User: A tryptophan sits in the stretch of Pumpkin Fruit Chymotrypsin Inhibitor that this antibody Fv is designed to grip. What suits the surface around it?

Target: MAEKSSWPELVGEDGEEAVKIIQQENPSLDVILMPRGQNWATLDCRPNRVRVFNDESGKVNSIPRIG

Starting binder: VH: EVQLVESGGGLVQPGGSLRLSCAASGFTFSRYLMNWVRQAPGKGLEWVGEIESKSEGGTTHYAESVKGRFTISRDDSKNSLYLQMNSLKTEDTAVYYCARLDNVYDTITGEVNYESPWGQGTTVTVSS VL: DIVMTQTPLSLSVTPGQPASISCKSSQSLVFLDFPTGLNWVLQKPGQSPQRLIYEASNRDSGVPDRFSGSGSGTDFTLKISRVEAEDVGVYYCMQTFKPITFGQGTKLEIK

Co-folded model of the target and the binder:
Amino acid sequence: MAEKSSWPELVGEDGEEAVKIIQQENPSLDVILMPRGQNWATLDCRPNRVRVFNDESGKVNSIPRIG
Amino acid sequence: EVQLVESGGGLVQPGGSLRLSCAASGFTFSRYLMNWVRQAPGKGLEWVGEIESKSEGGTTHYAESVKGRFTISRDDSKNSLYLQMNSLKTEDTAVYYCARLDNVYDTITGEVNYESPWGQGTTVTVSS
Amino acid sequence: DIVMTQTPLSLSVTPGQPASISCKSSQSLVFLDFPTGLNWVLQKPGQSPQRLIYEASNRDSGVPDRFSGSGSGTDFTLKISRVEAEDVGVYYCMQTFKPITFGQGTKLEIK
Repeated sequence: MAEKSSWPELVGEDGEEAVKIIQQENPSLDVILMPRGQNWATLDCRPNRVRVFNDESGKVNSIPRIG
Repeated sequence: EVQLVESGGGLVQPGGSLRLSCAASGFTFSRYLMNWVRQAPGKGLEWVGEIESKSEGGTTHYAESVKGRFTISRDDSKNSLYLQMNSLKTEDTAVYYCARLDNVYDTITGEVNYESPWGQGTTVTVSS
Repeated sequence: DIVMTQTPLSLSVTPGQPASISCKSSQSLVFLDFPTGLNWVLQKPGQSPQRLIYEASNRDSGVPDRFSGSGSGTDFTLKISRVEAEDVGVYYCMQTFKPITFGQGTKLEIK
């Protein structure tokens, strides 16, 4: 019913793997792996973008979402 | 404390070029998407373009009226934003502002920086 | 591009009286659960623009509570409950989807 717009299940997973999973689920998205350890982002919104944040070890540390 | 200061405006003939600078201070410049906005004499505000943070690719976007003629760049080591204007036209005559129009948030705490500074502007006059 | 249309383009208000400015967007500014990217910006005579309202209804620090923003979707309003002399200037609505666009401006004067 509702279109998927977030991936809470990927928190704690490897960031590169998370990008692949999101891209496979929706090939039209612009999925961006952010630099490791970067915990800030612009609070802008793009309807086809998913930013994947990860910690210093490369583990996803916030819920990936469209925007 | 948070400041944006534009410079480089002046008088230029149609077809000429001019380079504007914006010096930032009081915030972590590299984290922010930066904008140029202009205002022709007696007219309203017009967005000119933007440059993303380098961590998001440093991508630029332009208003249709300037695309192909203007180039935005940034130097994070100098806390500086630039606007290269080529093939200038009389309708480019305006005060040019640099501005921070988007917020930045901490992805862990959710804390948001809501400051939205504008510079004082620098005047570009394109006239024969 | 999202076109922002302001009405009126000019207001002349007796001090102490209310003022209201409408801003309509050509497309909805709703996107998922994101805050509405509608700002109000004031440019006082001889000054640079400064933001008054962000996310449709939140006042920036230092903005008097006589200013209020409201609306959603495509219809937005800035209200000043009691206009004062320092409120003169040009008010712009601005939407923050990309590319950023401004309304035409509403000039507020005291009569």

Expert: Every verdict on binding comes from prediction, and the structures too are computed rather than measured. In the starting model, heavy CDR-H3 pairs its backbone with target Asn39, Ala41 and Leu43, running past target Trp40. Heavy CDR-H2 meets a group of arginines, while light CDR-L1 covers target Cys45 and the C-terminus. Numbering is sequential along each chain.

User: Heavy Tyr105 makes a backbone hydrogen bond with target Ala41 and touches Ala41, Thr42 and Leu43. What does Y105W do?

Expert: The prediction is essentially unchanged, so the start remains the reference, the best design so far. Tryptophan keeps the backbone bond and the Leu43 contact, which may matter more than the packing it gives up.

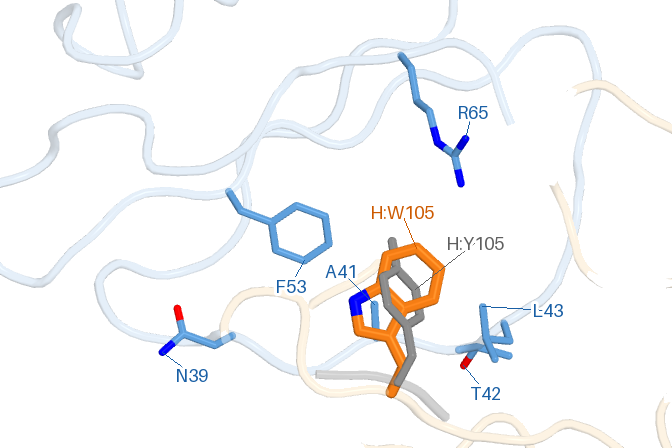
Heavy Y105W beside target Ala41, Thr42 and Leu43, with the old side chain gray, the new one orange and target residues blue. Dashes in these pictures mark polar contacts in a single prediction; the discussion ignores those that don't recur across predictions.

User: Heavy Arg31 rests against target Trp40. How does R31M fare?

Expert: About level with the reference, and arginine stays. Methionine also lies against Trp40, suggesting that this contact needs no positive charge.

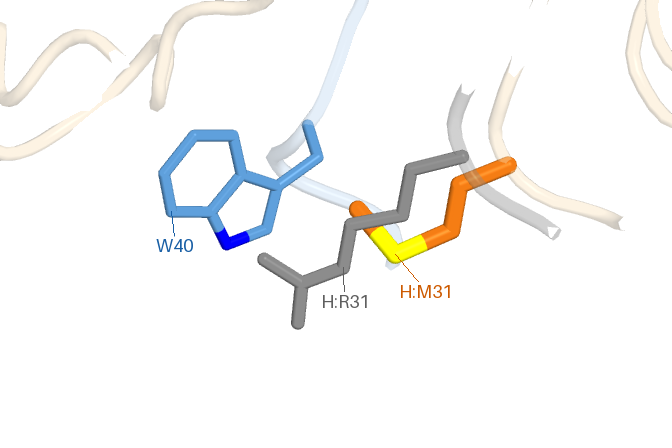
Heavy R31M beside target Trp40.

User: What about heavy E56R? The glutamate forms salt bridges with target Arg49 and Arg51, hydrogen-bonds to Thr42 and touches Met34, though it lies near Asp44.

Expert: That swap is a predicted loss and is dropped. Arginine still reaches Met34, but the salt bridges and hydrogen bond disappear. Placing a positive charge beside Arg51 probably turns attraction into repulsion.

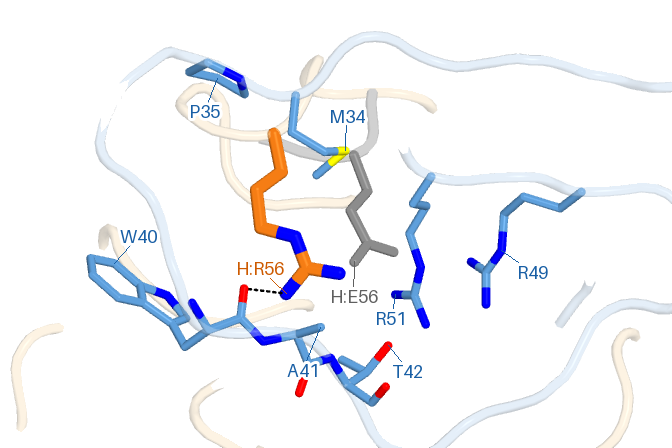
Heavy E56R among target Met34, Thr42, Arg49 and Arg51.

User: Light Phe97 leans on target Cys45. What happens with F97L?

Expert: Predicted stability hardly moves, and the reference stands. Leucine only grazes Cys45, so the ring's contact seems to contribute little.

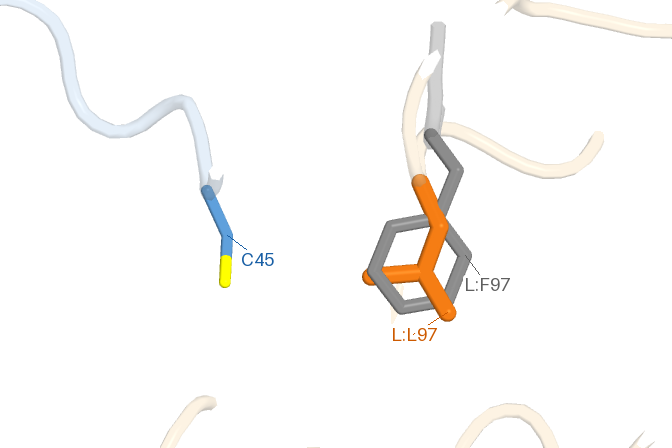
Light F97L next to target Cys45.

User: Heavy Thr107 hydrogen-bonds to the backbone of target Asn39 through both its backbone and side chain, and touches Asn39, Trp40 and Phe53. And T107V?

Expert: It is predicted to stabilize the complex, and this variant becomes the reference. Valine keeps the backbone pairing and sits against Asn39, Phe53 and Ser62, giving up the hydroxyl's bond and the Trp40 contact. A methyl group likely suits the neighborhood of Phe53 better than a hydroxyl, with almost no change in shape.

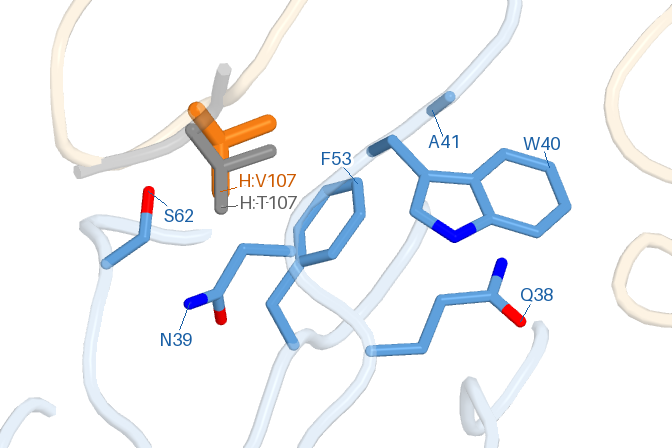
Heavy T107V with target Asn39, Trp40, Phe53 and Ser62.

User: Heavy Val104 now touches just target Trp40. What comes of V104A?

Expert: A tie in the prediction, so valine stays. Alanine still meets Trp40, which suggests that a small side chain is enough here.

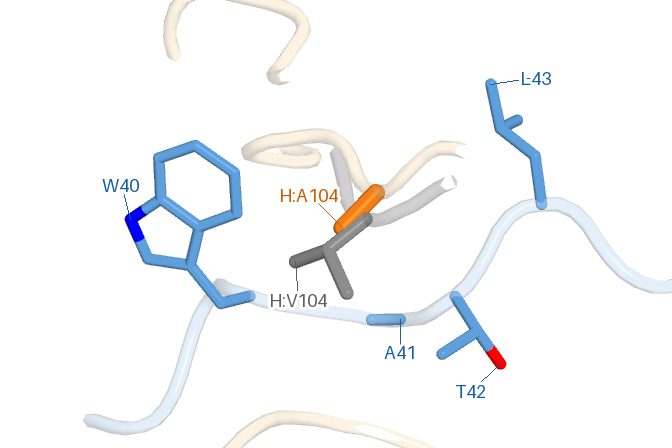
Heavy V104A near target Trp40, Ala41 and Thr42.

User: Heavy Asp102 contacts target Thr42 and sits close to Asp44. How does D102H compare?

Expert: This is a predicted gain, carried into the reference. Histidine lies against both Thr42 and Asp44, and light Lys98 gains a salt bridge to that aspartate. Heavy Asp106 and Glu111 also settle against target Trp40. Relief of the repulsion between two carboxylates is a plausible cause.

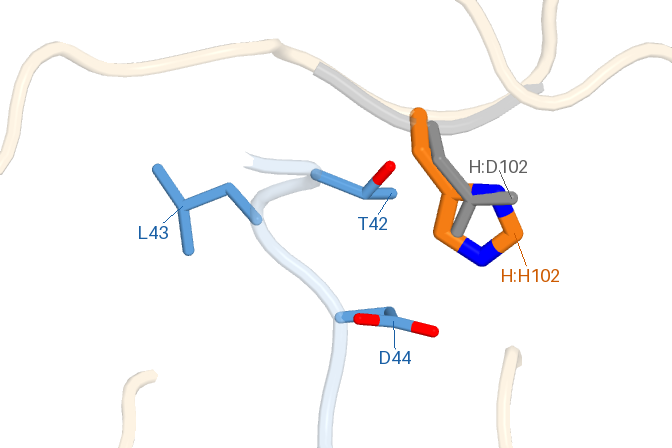
Heavy D102H facing target Thr42, Leu43 and Asp44.

User: Back at heavy Arg31, still against target Trp40, what does R31I give?

Expert: No appreciable predicted change, and the swap is left out. Isoleucine touches Trp40 as arginine and methionine do, so the ring apparently accepts several shapes of aliphatic partner.

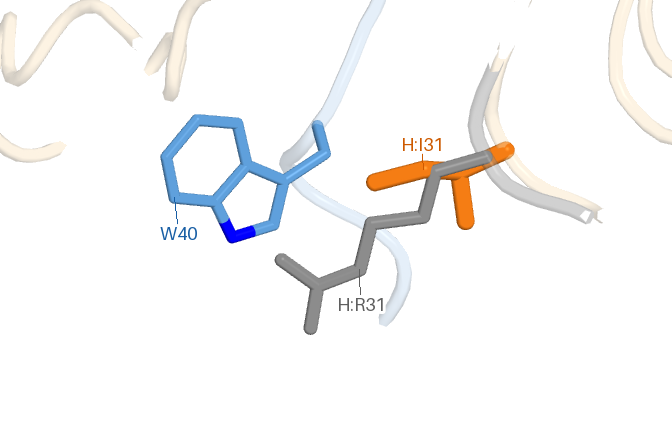
Heavy R31I beside target Trp40.

User: Light Leu32 only brushes target Ser5 and Ile66 in this reference. What about L32W?

Expert: The variant is predicted to bind about as well, leaving leucine in place. Tryptophan makes fuller contact with both residues, but heavy His102 and light Lys98 lose their hold on target Asp44. Those changes may cancel.

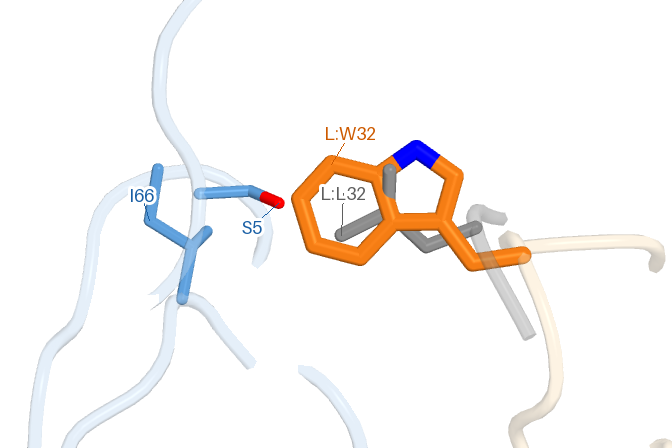
Light L32W with target Ser5 and Ile66.

User: Heavy Asp106 lies against target Trp40. What is the effect of D106I?

Expert: A large predicted loss, so aspartate is retained. Isoleucine scarcely reaches target Asn39 and Trp40, and its neighbors shift: heavy Val107 trades target Ser62 for Trp40, heavy Ile108 leaves target Asn61, and heavy Glu111 leaves Trp40. Aspartate often supports tight turns, so it may be holding this loop in shape.

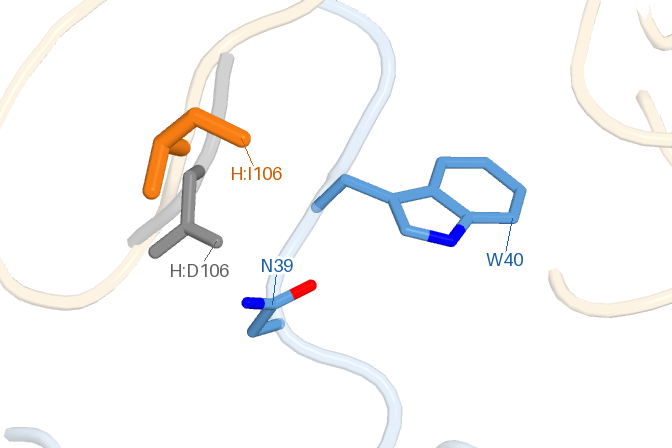
Heavy D106I near target Asn39 and Trp40.

User: Heavy Tyr105 still pairs with target Ala41 and touches it, Thr42 and Leu43. How about Y105I?

Expert: Isoleucine is predicted to stabilize the complex and joins the reference. It keeps the backbone bond but packs only against Leu43, so contacts alone do not explain the result. Its beta-branched side chain may favor the extended backbone needed for pairing more than tyrosine or tryptophan does.

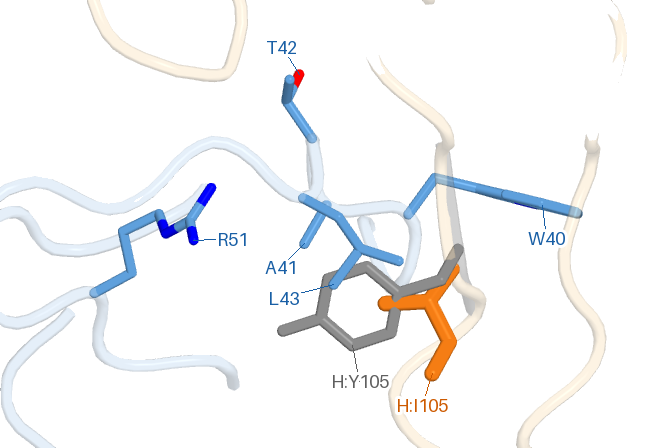
Heavy Y105I alongside target Ala41, Thr42 and Leu43.

User: What if heavy Val104, resting on target Trp40, takes the swap V104L?

Expert: The predicted effect is neutral, and the reference holds. Leucine keeps Trp40 and adds target Ala41. With alanine also tolerated, size seems to matter little across this range.

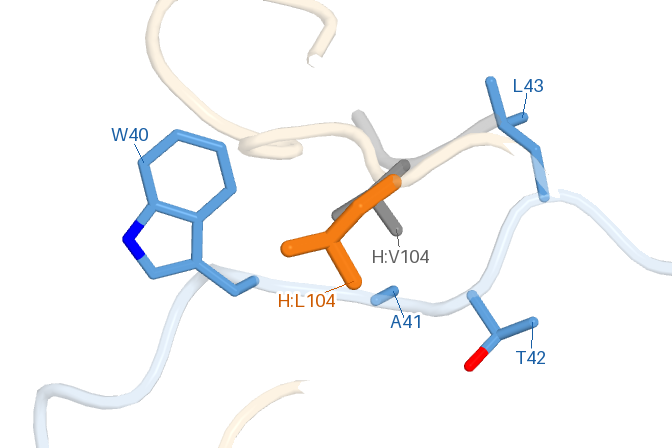
Heavy V104L by target Trp40 and Ala41.

User: Heavy Val107 pairs with target Asn39 and contacts it, Phe53 and Ser62. What does V107L do?

Expert: It is predicted to destabilize the complex greatly, so valine stays. Leucine retains Asn39 and Phe53 but loses Ser62, while heavy Asp106 comes off target Trp40 and heavy Ile108 off target Asn61. The site probably fits the compact shape shared by valine and threonine, with a longer side chain displacing the loop.

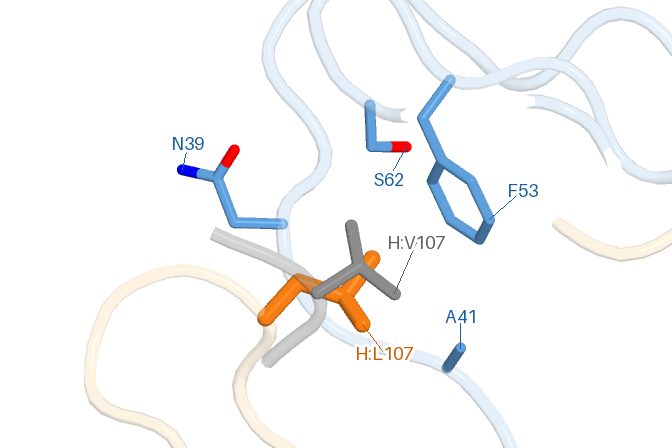
Heavy V107L among target Asn39, Phe53 and Ser62.

User: Light Lys98 has a salt bridge to target Asp44. How does K98L turn out?

Expert: Neither a predicted gain nor a loss, and lysine remains. Leucine gives up the bridge and leans on target Arg46. Either that packing compensates or the bridge is worth little.

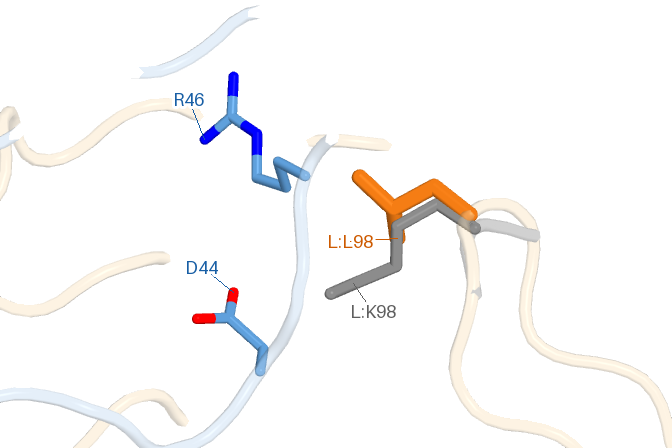
Light K98L with target Asp44 and Arg46.

User: Light Gly37 has no consistent contact with the target. And G37M?

Expert: Modelled binding stays much the same, so glycine is kept. Methionine reaches target Asp44, but a nonpolar side chain presumably earns little against a carboxylate.

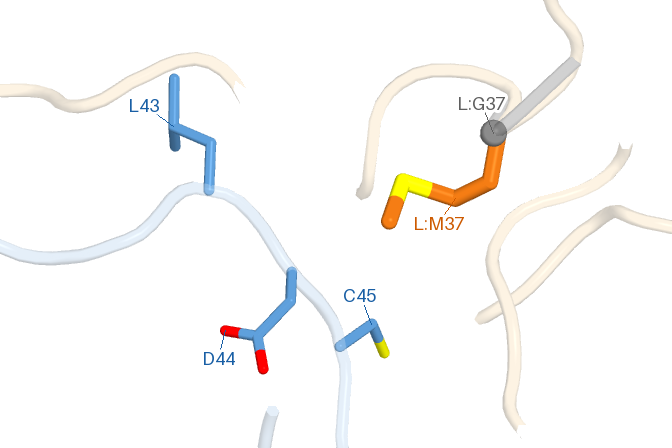
Light G37M near target Leu43, Asp44 and Cys45.

User: Light Phe31 covers target Cys45, Pro47 and Ile66. What follows from F31V?

Expert: The variant draws level in the prediction and is not adopted. Valine holds only Cys45, while heavy Ile105 picks up target Ala41. The contacts do not clearly explain why losing the ring costs so little.

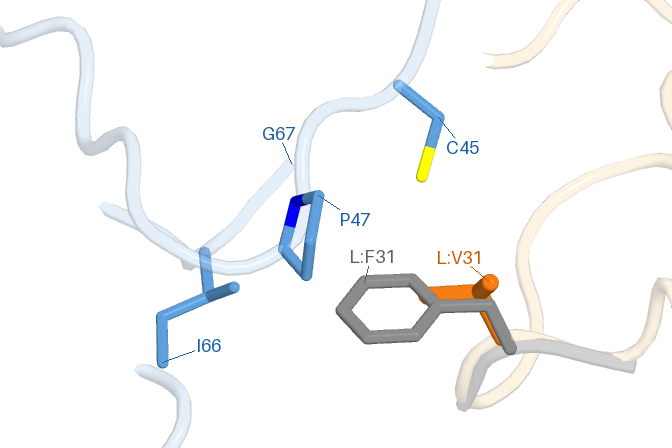
Light F31V beside target Cys45, Pro47 and Ile66.

User: Light Leu32 now sits against target Ser5 and Ile66. What about L32H?

Expert: Little changes in predicted stability, and leucine stays. Histidine touches only Ser5, and light Phe34 exchanges target Arg65 and Ile66 for Leu43. As with tryptophan here, the interface seems able to rearrange at little cost.

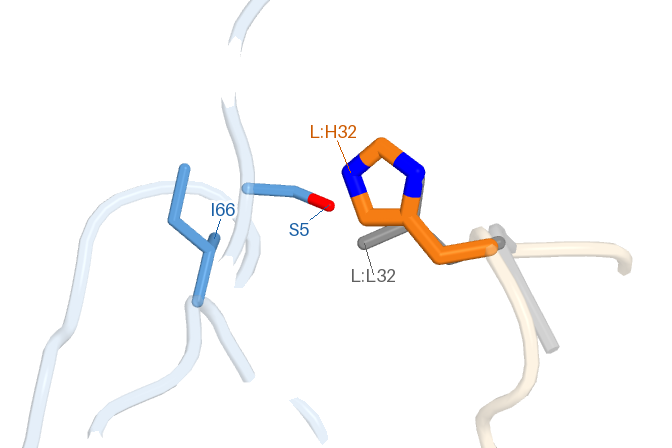
Light L32H next to target Ser5 and Ile66.

User: Which design comes out best overall?

Expert: The variant carrying heavy T107V, D102H and Y105I, with the light chain unchanged. Together these swaps give a large predicted gain over the start, and the interface is modelled with confidence.

Its sequence: VH: EVQLVESGGGLVQPGGSLRLSCAASGFTFSRYLMNWVRQAPGKGLEWVGEIESKSEGGTTHYAESVKGRFTISRDDSKNSLYLQMNSLKTEDTAVYYCARLHNVIDVITGEVNYESPWGQGTTVTVSS VL: DIVMTQTPLSLSVTPGQPASISCKSSQSLVFLDFPTGLNWVLQKPGQSPQRLIYEASNRDSGVPDRFSGSGSGTDFTLKISRVEAEDVGVYYCMQTFKPITFGQGTKLEIK

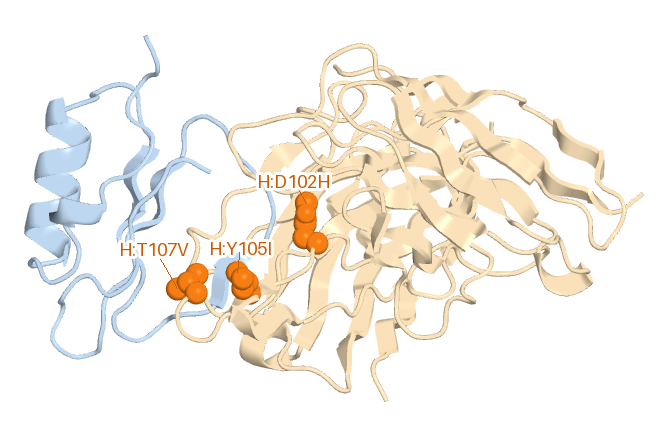
The whole final complex, with the target pale blue, the binder pale orange and the side chains that differ from the start as orange spheres.

User: So what does this target want from a binder?

Expert: The predictions favor a CDR-H3 whose backbone at heavy 103, 105 and 107 pairs with target Leu43, Ala41 and Asn39. Nonpolar, beta-branched side chains suit two of these positions: isoleucine at heavy 105 against target Leu43, and valine at heavy 107 against target Phe53 and Ser62. Around them, the models prefer histidine at heavy 102 beside target Asp44, aspartate at heavy 106 by target Trp40, and glutamate at heavy 56 facing target Arg51 and Thr42.

Heavy 31 and 104, both on target Trp40, accept the alternatives tried, as do light 31, 32, 37, 97 and 98. The salt bridges from heavy Glu52 to target Arg46 and light Asp33 to target Arg65 persist, though no swap tests them. The predictions argue against like charges near target Arg51 or Asp44, isoleucine at heavy 106, and the longer leucine at heavy 107.